# Nanobody design against a bacterial heme NO-binding domain

The target was a bacterial heme NO-binding domain-containing protein.

Target sequence: MKGAVFTELFDYVEDAHGPEFLQETIDAADLPTKGVYATTGTYPTSEMVSLVSVLSNSSGIAVPDLLRVFGEHLFGRFTVSYPALFEGCDDAFSFLASVENVIHMEVRKLYPDAELPTFETAVHTDTHLQLIYRSRRHMGDLCEGLIRGCLAHFEEEAVITRTTLEESPDSVIKFDIEKQPK

Starting nanobody, numbered sequentially along the chain: QVQLVESGGGLVQTGGSLRLSCAASGRTSIIDTMGWFRQAPGKEREFVSSINWNIPKTFYANSVKGRFTISRDNAKNTVYLQMNSLKAEDTAVYYCAASDLLIWRPGYLAGFQYWGQGTQVTVSS

Backbone model:
């Protein structure tokens, strides 16, 4: 997981609850990194799980729900930080279908041994997108949040249905995204 | 920009009830938390209740638990505060607030970016 994702989480927590609560969260997570992340660095997803688990204990909100909220926020941050990636995209389905071939291909060239999630487009019509998510890291809830953030960015409403196809050794999830009539 | 407009304030007797409304307009799709704060004369603004938009989770100050109920209508971008069994100590200006962040720790007012102008609630003996 890129260090930028951890720094975005820290900014979120600080903006919502102040710097003292952020420091308490980092301390309680007992991270190998001590909460020090280089934006371009790559770090274990277990540190994200540890941070979100601390937040879950503080709030009484389940880890899956926190990951979905953070994923939605994180997508909004990408639209501000990387506006050029969104030029020429007219809708959420076209953007989501391109993620594997644009973003992940560049990461794999730099880090051939990288354990990235994969996305496969199985259905793509004007009203239905079906994505097959596969990852060893089981970040399906964060992925759902990113999809919701993408829909919100393009001002589109859709129903997202998840179907677990495989849980071990990989998490394989089918996301069915169906646009609602207006 | 998000605009918040409160309504439903007024004068009520001890033991009475009021329902406050807060309508959100503008860029409402960014809202993750809405809530109510109150400020009595000479006191600091204090948390009353909040509701999360994406997670059906509600929070209450200890002083209002069991008496006040927060609810929402997503179609109208509106939150409600049902205030029952009102006491003289509930007399305050009630402010609606909103955040684009998920908030569960009410003591950090700076987490709320958008504020209404307030509505007066007066509880008389």
């Amino acid at each position: 997981m890129k260090g930028a994702v951890f720094t975005e989480l820290f900014d979120y927590v600080e903006d919502a609850h102040g710097p003292e609560f952020l420091q308490e969260t980092i301390d309680a997570a007992d991270l190998p990194t001590k909460g020090v992340y280089a934006t371009t660095g790559t770090y274990p997803t277990s540190e994200m799980v540890s941070l979100v688990s601390v937040l879950s204990n503080s709030s009484g909100i389940a880890v899956p729900d926190l990951l979905r909220v953070f994923g939605e926020h994180l997508f909004g941050r990408f639209t501000v930080s990387y506006p050029a990636l969104f030029e020429g995209c007219d809708d959420a389905f076209s953007f989501l279908a391109s993620v594997e071939n644009v973003i992940h291909m560049e990461v794999r060239k730099l880090y051939p041994d990288a354990e990235l999630p994969t996305f496969e487009t199985a259905v793509h019509t004007d009203t239905h997108l079906q994505l097959i998510y596969r990852s060893r890291r089981h970040m399906g809830d964060l992925c759902e949040g990113l999809i919701r953030g993408c829909l919100a960015h393009f001002e589109e409403e859709a129903v997202i249905t998840r179907t677990t196809l495989e849980e071990s050794p990989d998490s394989v999830i089918k996301f069915d995204i169906e646009k609602q009539p207006k | 920009q998000v605009q918040l407009v409160e309504s439903g304030g007024g004068l009520v007797q001890t033991g009475g009830s009021l329902r406050l409304s807060c309508a959100a307009s503008g860029r409402t799709s960014i809202i993750d938390t809405m809530g109510w704060f109150r400020q009595a004369p000479g006191k600091e603004r204090e948390f009353v209740s909040s509701i999360n938009w994406n997670i059906p989770k509600t929070f209450y100050a200890n002083s209002v638990k069991g008496r006040f109920t927060i609810s929402r209508d997503n179609a109208k971008n509106t939150v409600y505060l049902q205030m029952n069994s009102l006491k003289a100590e509930d007399t305050a200006v009630y402010y609606c607030a909103a955040s684009d962040l998920l908030i569960w720790r009410p003591g950090y007012l700076a987490g709320f970016q958008y504020w209404g102008q307030g509505t007066q609630v007066t509880v008389s003996s």

The structures, and every call on whether binding rose, fell or held, came from computation rather than measurement.

## The edges of the interface

Round 1 combined R105K and G111R, and the binder was predicted to fall far short of the baseline, the starting design. In CDR3, Arg105 had rested against target His17 and Phe21, while Gly111 grazed target Asp15 and Ala16. The variant could not be placed reliably on the target, so its contacts were unknown. Losing arginine's flat guanidinium group or crowding the glycine site could each have been responsible.

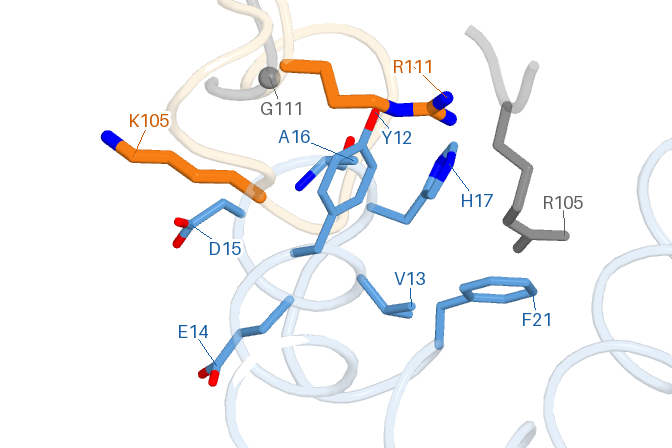
R105K and G111R overlaid on the earlier pose near target Asp15, Ala16, His17 and Phe21, with old side chains gray, new ones orange and target residues blue. The close-ups each come from a single predicted structure, whose polar contacts are dashed; only those that persist from model to model count as bonds in the text.

In round 2, the N54I and I55Y variant lost heavily to the baseline on predicted affinity. In CDR2, Asn54 had just reached target Glu72, and Ile55 had lain against target Ile61, Asp65 and Val69. No dependable binding geometry emerged. Isoleucine offers a carboxylate no polar partner, and tyrosine may have fitted poorly at 55, but the effects could not be separated.

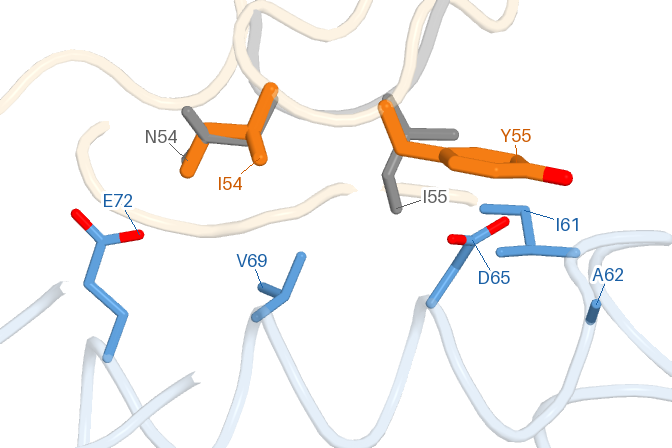
N54I and I55Y overlaid on the earlier pose near target Ile61, Asp65, Val69 and Glu72.

Round 3 tested N52Y alone, and the computed verdict was strongly detrimental. CDR2's Asn52 had only brushed target Ile61. The tyrosine variant's placement was too uncertain for contacts to explain the loss.

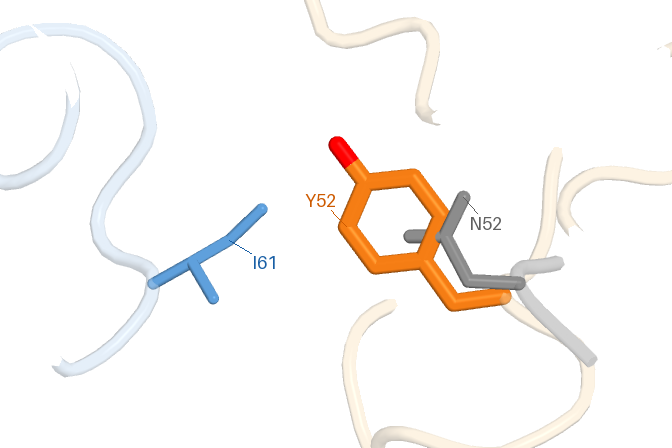
N52Y beside target Ile61.

With N54P and G111K in place for round 4, the binder was predicted to underperform the baseline. Pro54 skimmed target Val69 instead of Glu72. Lys111 leaned against target Asp15 without forming a salt bridge, and binder Tyr108 lost contact with target Ala16. The added side chain may have displaced part of CDR3, though proline's backbone restriction was another candidate.

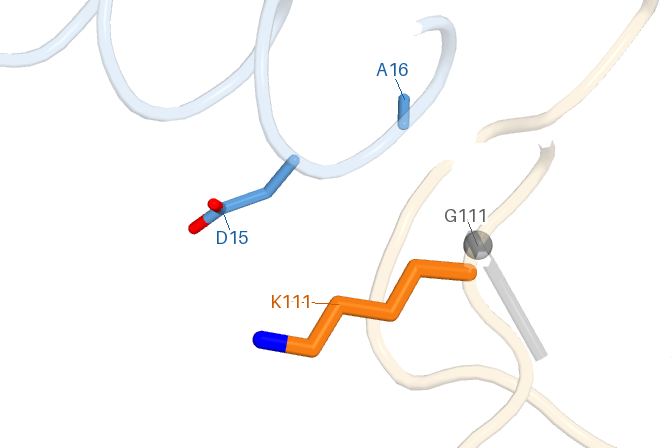
G111K near target Asp15 and Ala16.

## Around target Ile61 and Val69

In round 5, L102V lost badly to the baseline on modelled affinity. CDR3's Leu102 had nestled against target Tyr12, Ile61 and Val69, with a backbone hydrogen bond to Tyr12. The variant had no reliable bound arrangement. Valine is also hydrophobic but is shorter and branches nearer the backbone, so shape probably mattered here.

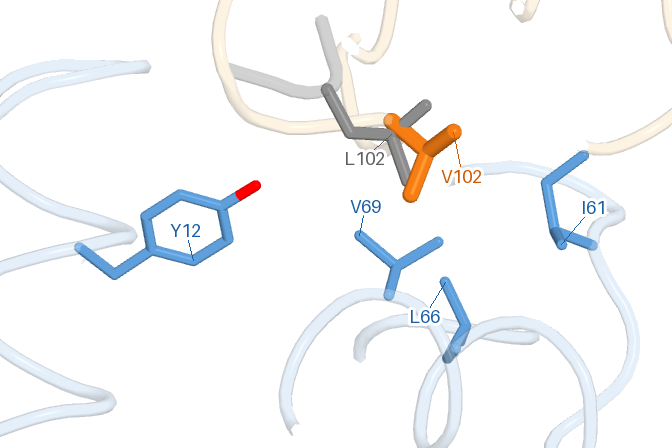
L102V among target Tyr12, Ile61, Leu66 and Val69.

Round 6 paired I55D with G111M, and the computed verdict was severely detrimental. The binding geometry was again unresolved. Aspartate would put a negative charge beside target Asp65 and remove Ile55's hydrophobic contacts, while methionine would add bulk near target Asp15 and Ala16. Either could have hurt.

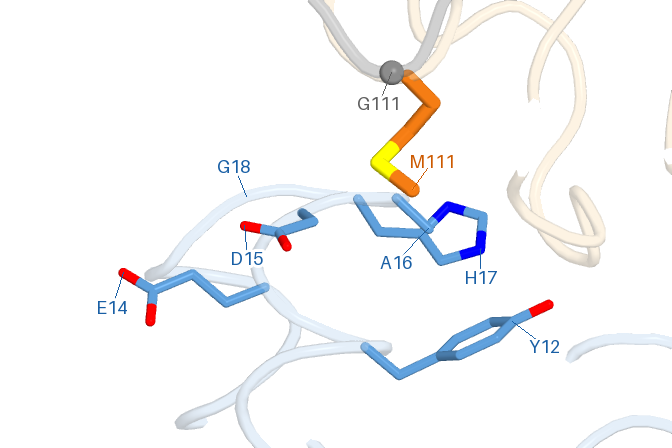
G111M overlaid on the earlier pose near target Asp15, Ala16 and His17.

With N52F and N54R in round 7, the binder was predicted to outbind the baseline, and both replacements were carried forward. Phe52 settled against target Ile61, and Arg54 formed a salt bridge with target Glu72, turning glancing contacts into chemically well-matched ones. Meanwhile, binder Lys57 and Leu102 lost their packing with Ile61, and Leu102 also lost its packing with target Tyr12.

Neither replacement could take sole credit. The contrast with N52Y might mean that tyrosine's hydroxyl was unwelcome beside Ile61, or that Arg54 offset the cost of a ring at 52.

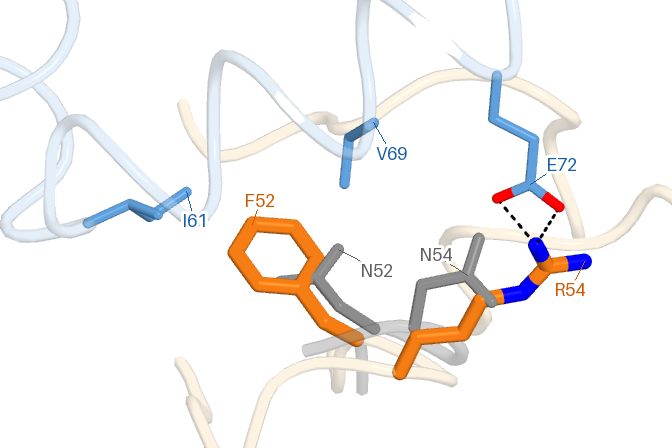
N52F and N54R near target Ile61, Val69 and Glu72.

In round 8, the L102Y and R105K variant lost to the new baseline by a wide margin on predicted affinity. Leu102 had kept its backbone bond to target Tyr12 and its contact with Val69, and Arg105 still lay against target His17 and Phe21. No trustworthy complex emerged for the variant. Tyrosine may have been the wrong shape for the leucine site, but R105K again shared the suspicion.

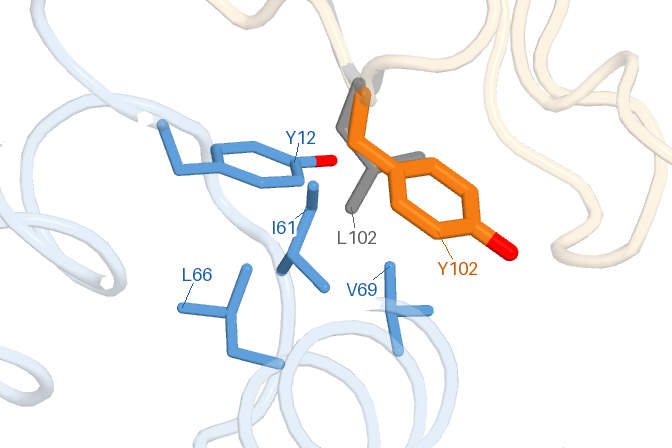
L102Y overlaid on the earlier pose among target Tyr12, Ile61, Leu66 and Val69.

## CDR3 along target Tyr12 to Phe21

Round 9 introduced W53M and L101Y. The computed verdict was beneficial, and the pair entered the baseline. CDR2 position 53 had no persistent target contact before or after. In CDR3, Tyr101 preserved leucine's contacts with target Tyr12, Asp15 and Ala16 and added a hydrogen bond to Asp15. A ring bearing a hydroxyl plausibly suited this partly nonpolar, partly acidic patch.

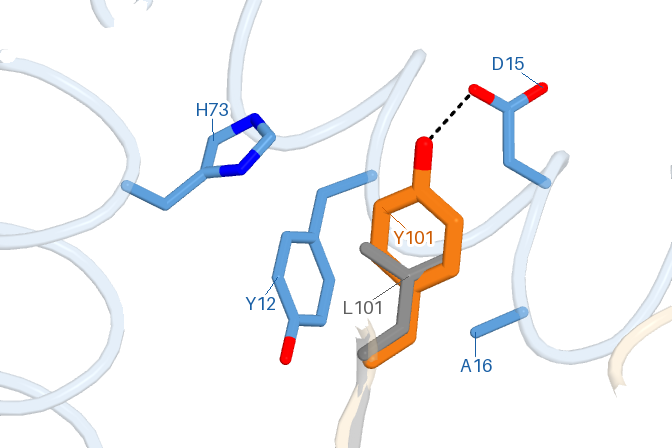
L101Y near target Tyr12, Asp15, Ala16 and His73.

With I55Y and W104V in round 10, the binder was predicted to perform far below the baseline. CDR3's Trp104 had spanned target His17, Phe21, Leu55 and Ser59 and hydrogen-bonded to Ser58. Val104 gained a backbone bond to His17 but reached neither Leu55 nor Ser58.

Tyr55 pressed against target Asp65 and Val69, which Ile55 by then only skimmed. Elsewhere, binder Lys57 lost its packing with target Gly60, as did binder Arg105 with His17. Removing the large indole was a likely cost, although I55Y had also appeared in an earlier losing pair.

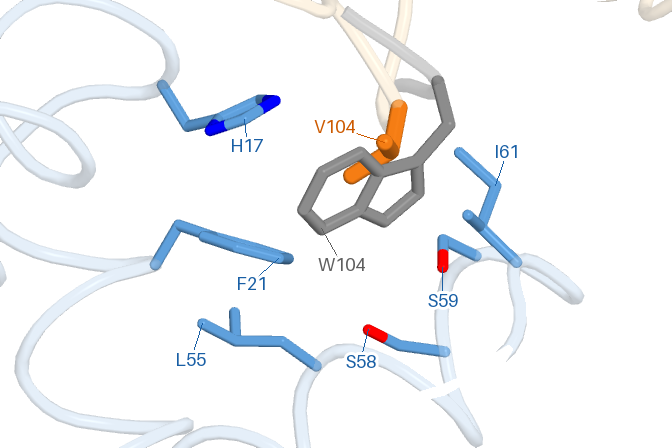
W104V among target His17, Phe21, Leu55, Ser58 and Ser59.

In round 11, the Y101D and L102I variant lost heavily on modelled affinity, and its position on the target was uncertain. Asp101 would replace a hydrogen-bond donor with a like charge facing target Asp15. Ile102 would move the side-chain branch toward a stretch of backbone that had been bonding to target Tyr12 and His17. Both were plausible liabilities.

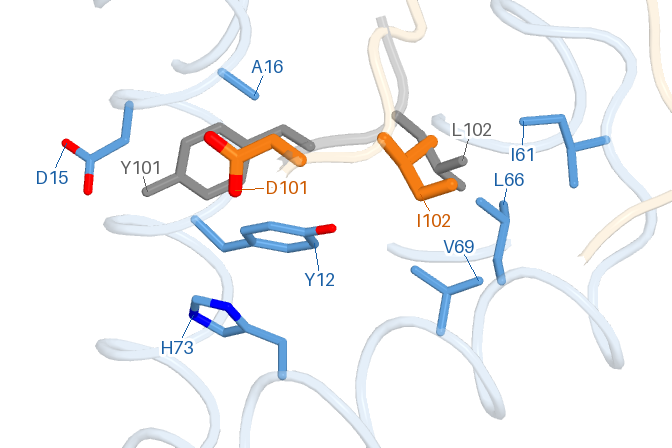
Y101D and L102I near target Tyr12, Asp15, Ala16, Ile61 and Val69.

Round 12 tested L102F alone, and the computed verdict was strongly detrimental. Phe102 retained the backbone bonds to target Tyr12 and His17 and the contact with Val69. Binder Arg105 even gained a hydrogen bond to the backbone of His17, but binder Lys57 and Tyr108 lost contact with target Gly60 and Gly18, respectively. The ring may have nudged the binder out of position, though these changes did not fully explain so large a drop.

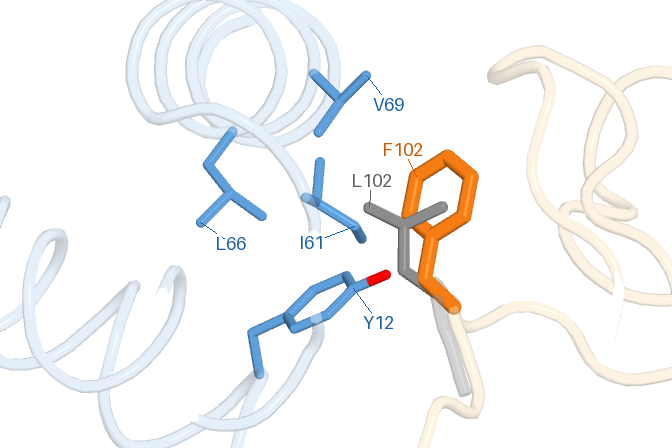
L102F among target Tyr12, Ile61, Leu66 and Val69.

With W104Y and Y108L in round 13, the binder was predicted to trail the baseline by a long way. Both replacements shrank CDR3 residues: Trp104 in its site around target Phe21 and Leu55, and Tyr108 over target Ala16, His17 and Gly18. The variant could not be positioned with confidence. Keeping an aromatic ring at 104 was evidently not enough to preserve this pair's fit.

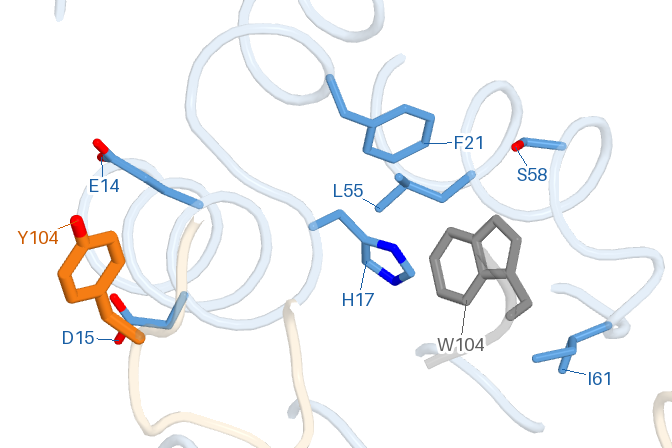
W104Y overlaid on the earlier pose near target His17, Phe21, Leu55 and Ser58.

In round 14, the reversion Y101L lost to the baseline on predicted affinity. Leucine still contacted target Tyr12, Asp15 and Ala16, but the hydrogen bond to Asp15 disappeared. Because Met53 stayed in the binder, this isolated a benefit from Tyr101, most likely through that bond.

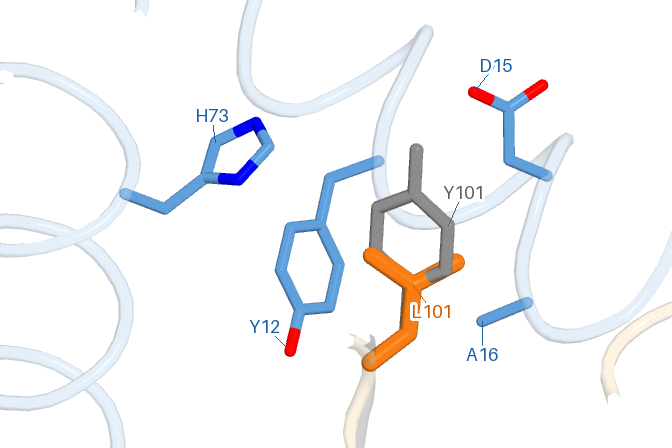
Y101L near target Tyr12, Asp15, Ala16 and His73.

## Positions around the CDR3 contact strip

Round 15 tested F112W. The computed verdict was beneficial, and Trp112 joined the baseline. Neither side chain made lasting contact with the target, so the interface did not explain the gain. The larger ring may have supported CDR3 from within the nanobody.

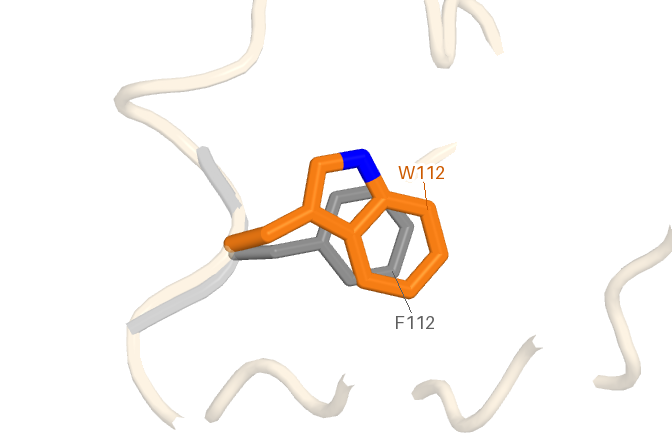
F112W, with no target residue close enough to be drawn.

With I103E and G111V in round 16, the binder was predicted to fall well below the baseline. CDR3's Ile103 had covered target Ala16 and His17, and Glu103 traded that packing for a hydrogen bond to His17. Val111 contacted Ala16, and binder Ile55 gained contact with target Val69. These additions may not have repaid the lost hydrophobic cover, or valine may have strained the loop at the glycine site.

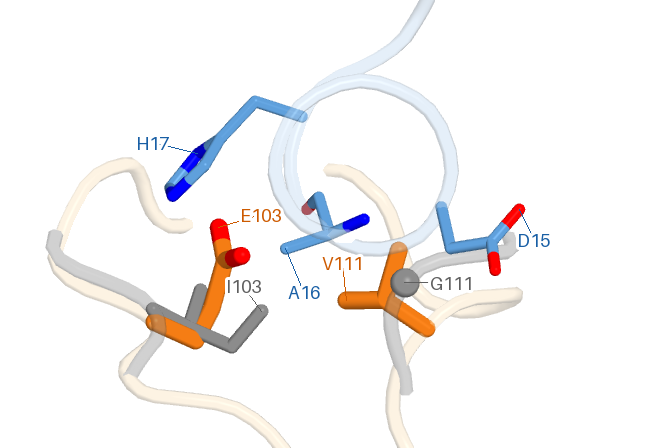
I103E and G111V near target Asp15, Ala16 and His17.

## What the target wants from a binder

The best design was the round 15 variant, carrying N52F, W53M, N54R, L101Y and F112W. It had a confidently modelled interface and was predicted to bind far better than the start.

Final sequence: QVQLVESGGGLVQTGGSLRLSCAASGRTSIIDTMGWFRQAPGKEREFVSSIFMRIPKTFYANSVKGRFTISRDNAKNTVYLQMNSLKAEDTAVYYCAASDYLIWRPGYLAGWQYWGQGTQVTVSS

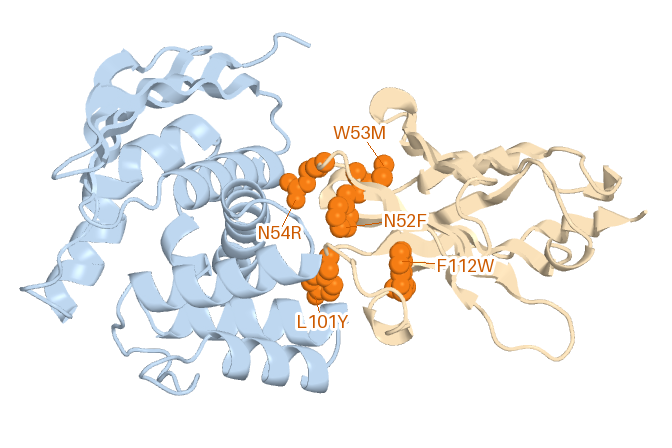
The final complex, with the target pale blue, the binder pale orange and side chains that differ from the start as orange spheres.

The predictions favored a closely fitted CDR3. Position 101 did best with tyrosine, which could both cover target Tyr12 and Ala16 and bond to Asp15. Position 102 preferred leucine against target Val69, with its backbone bonded to Tyr12 and His17. Trp104 provided broad coverage of target His17, Phe21, Leu55 and Ser59, plus a bond to Ser58. Ile103, Arg105 and Tyr108 surrounded target His17, although they and Trp104 were only ever replaced in pairs of edits.

In CDR2, the favored combination was a nonpolar ring at 52 against target Ile61 and a long positive side chain at 54 reaching Glu72, with Ile55 and Lys57 retained beside target Asp65 and Gly60. Away from the target, tryptophan was preferred at 112, while Met53 had no demonstrated benefit of its own.

The predictions argued most clearly against valine or phenylalanine at 102 and tyrosine alone at 52. Paired replacements also cautioned against shrinking Trp104, putting acidic residues at 55, 101 or 103, swapping Arg105 for lysine, or adding a side chain at Gly111.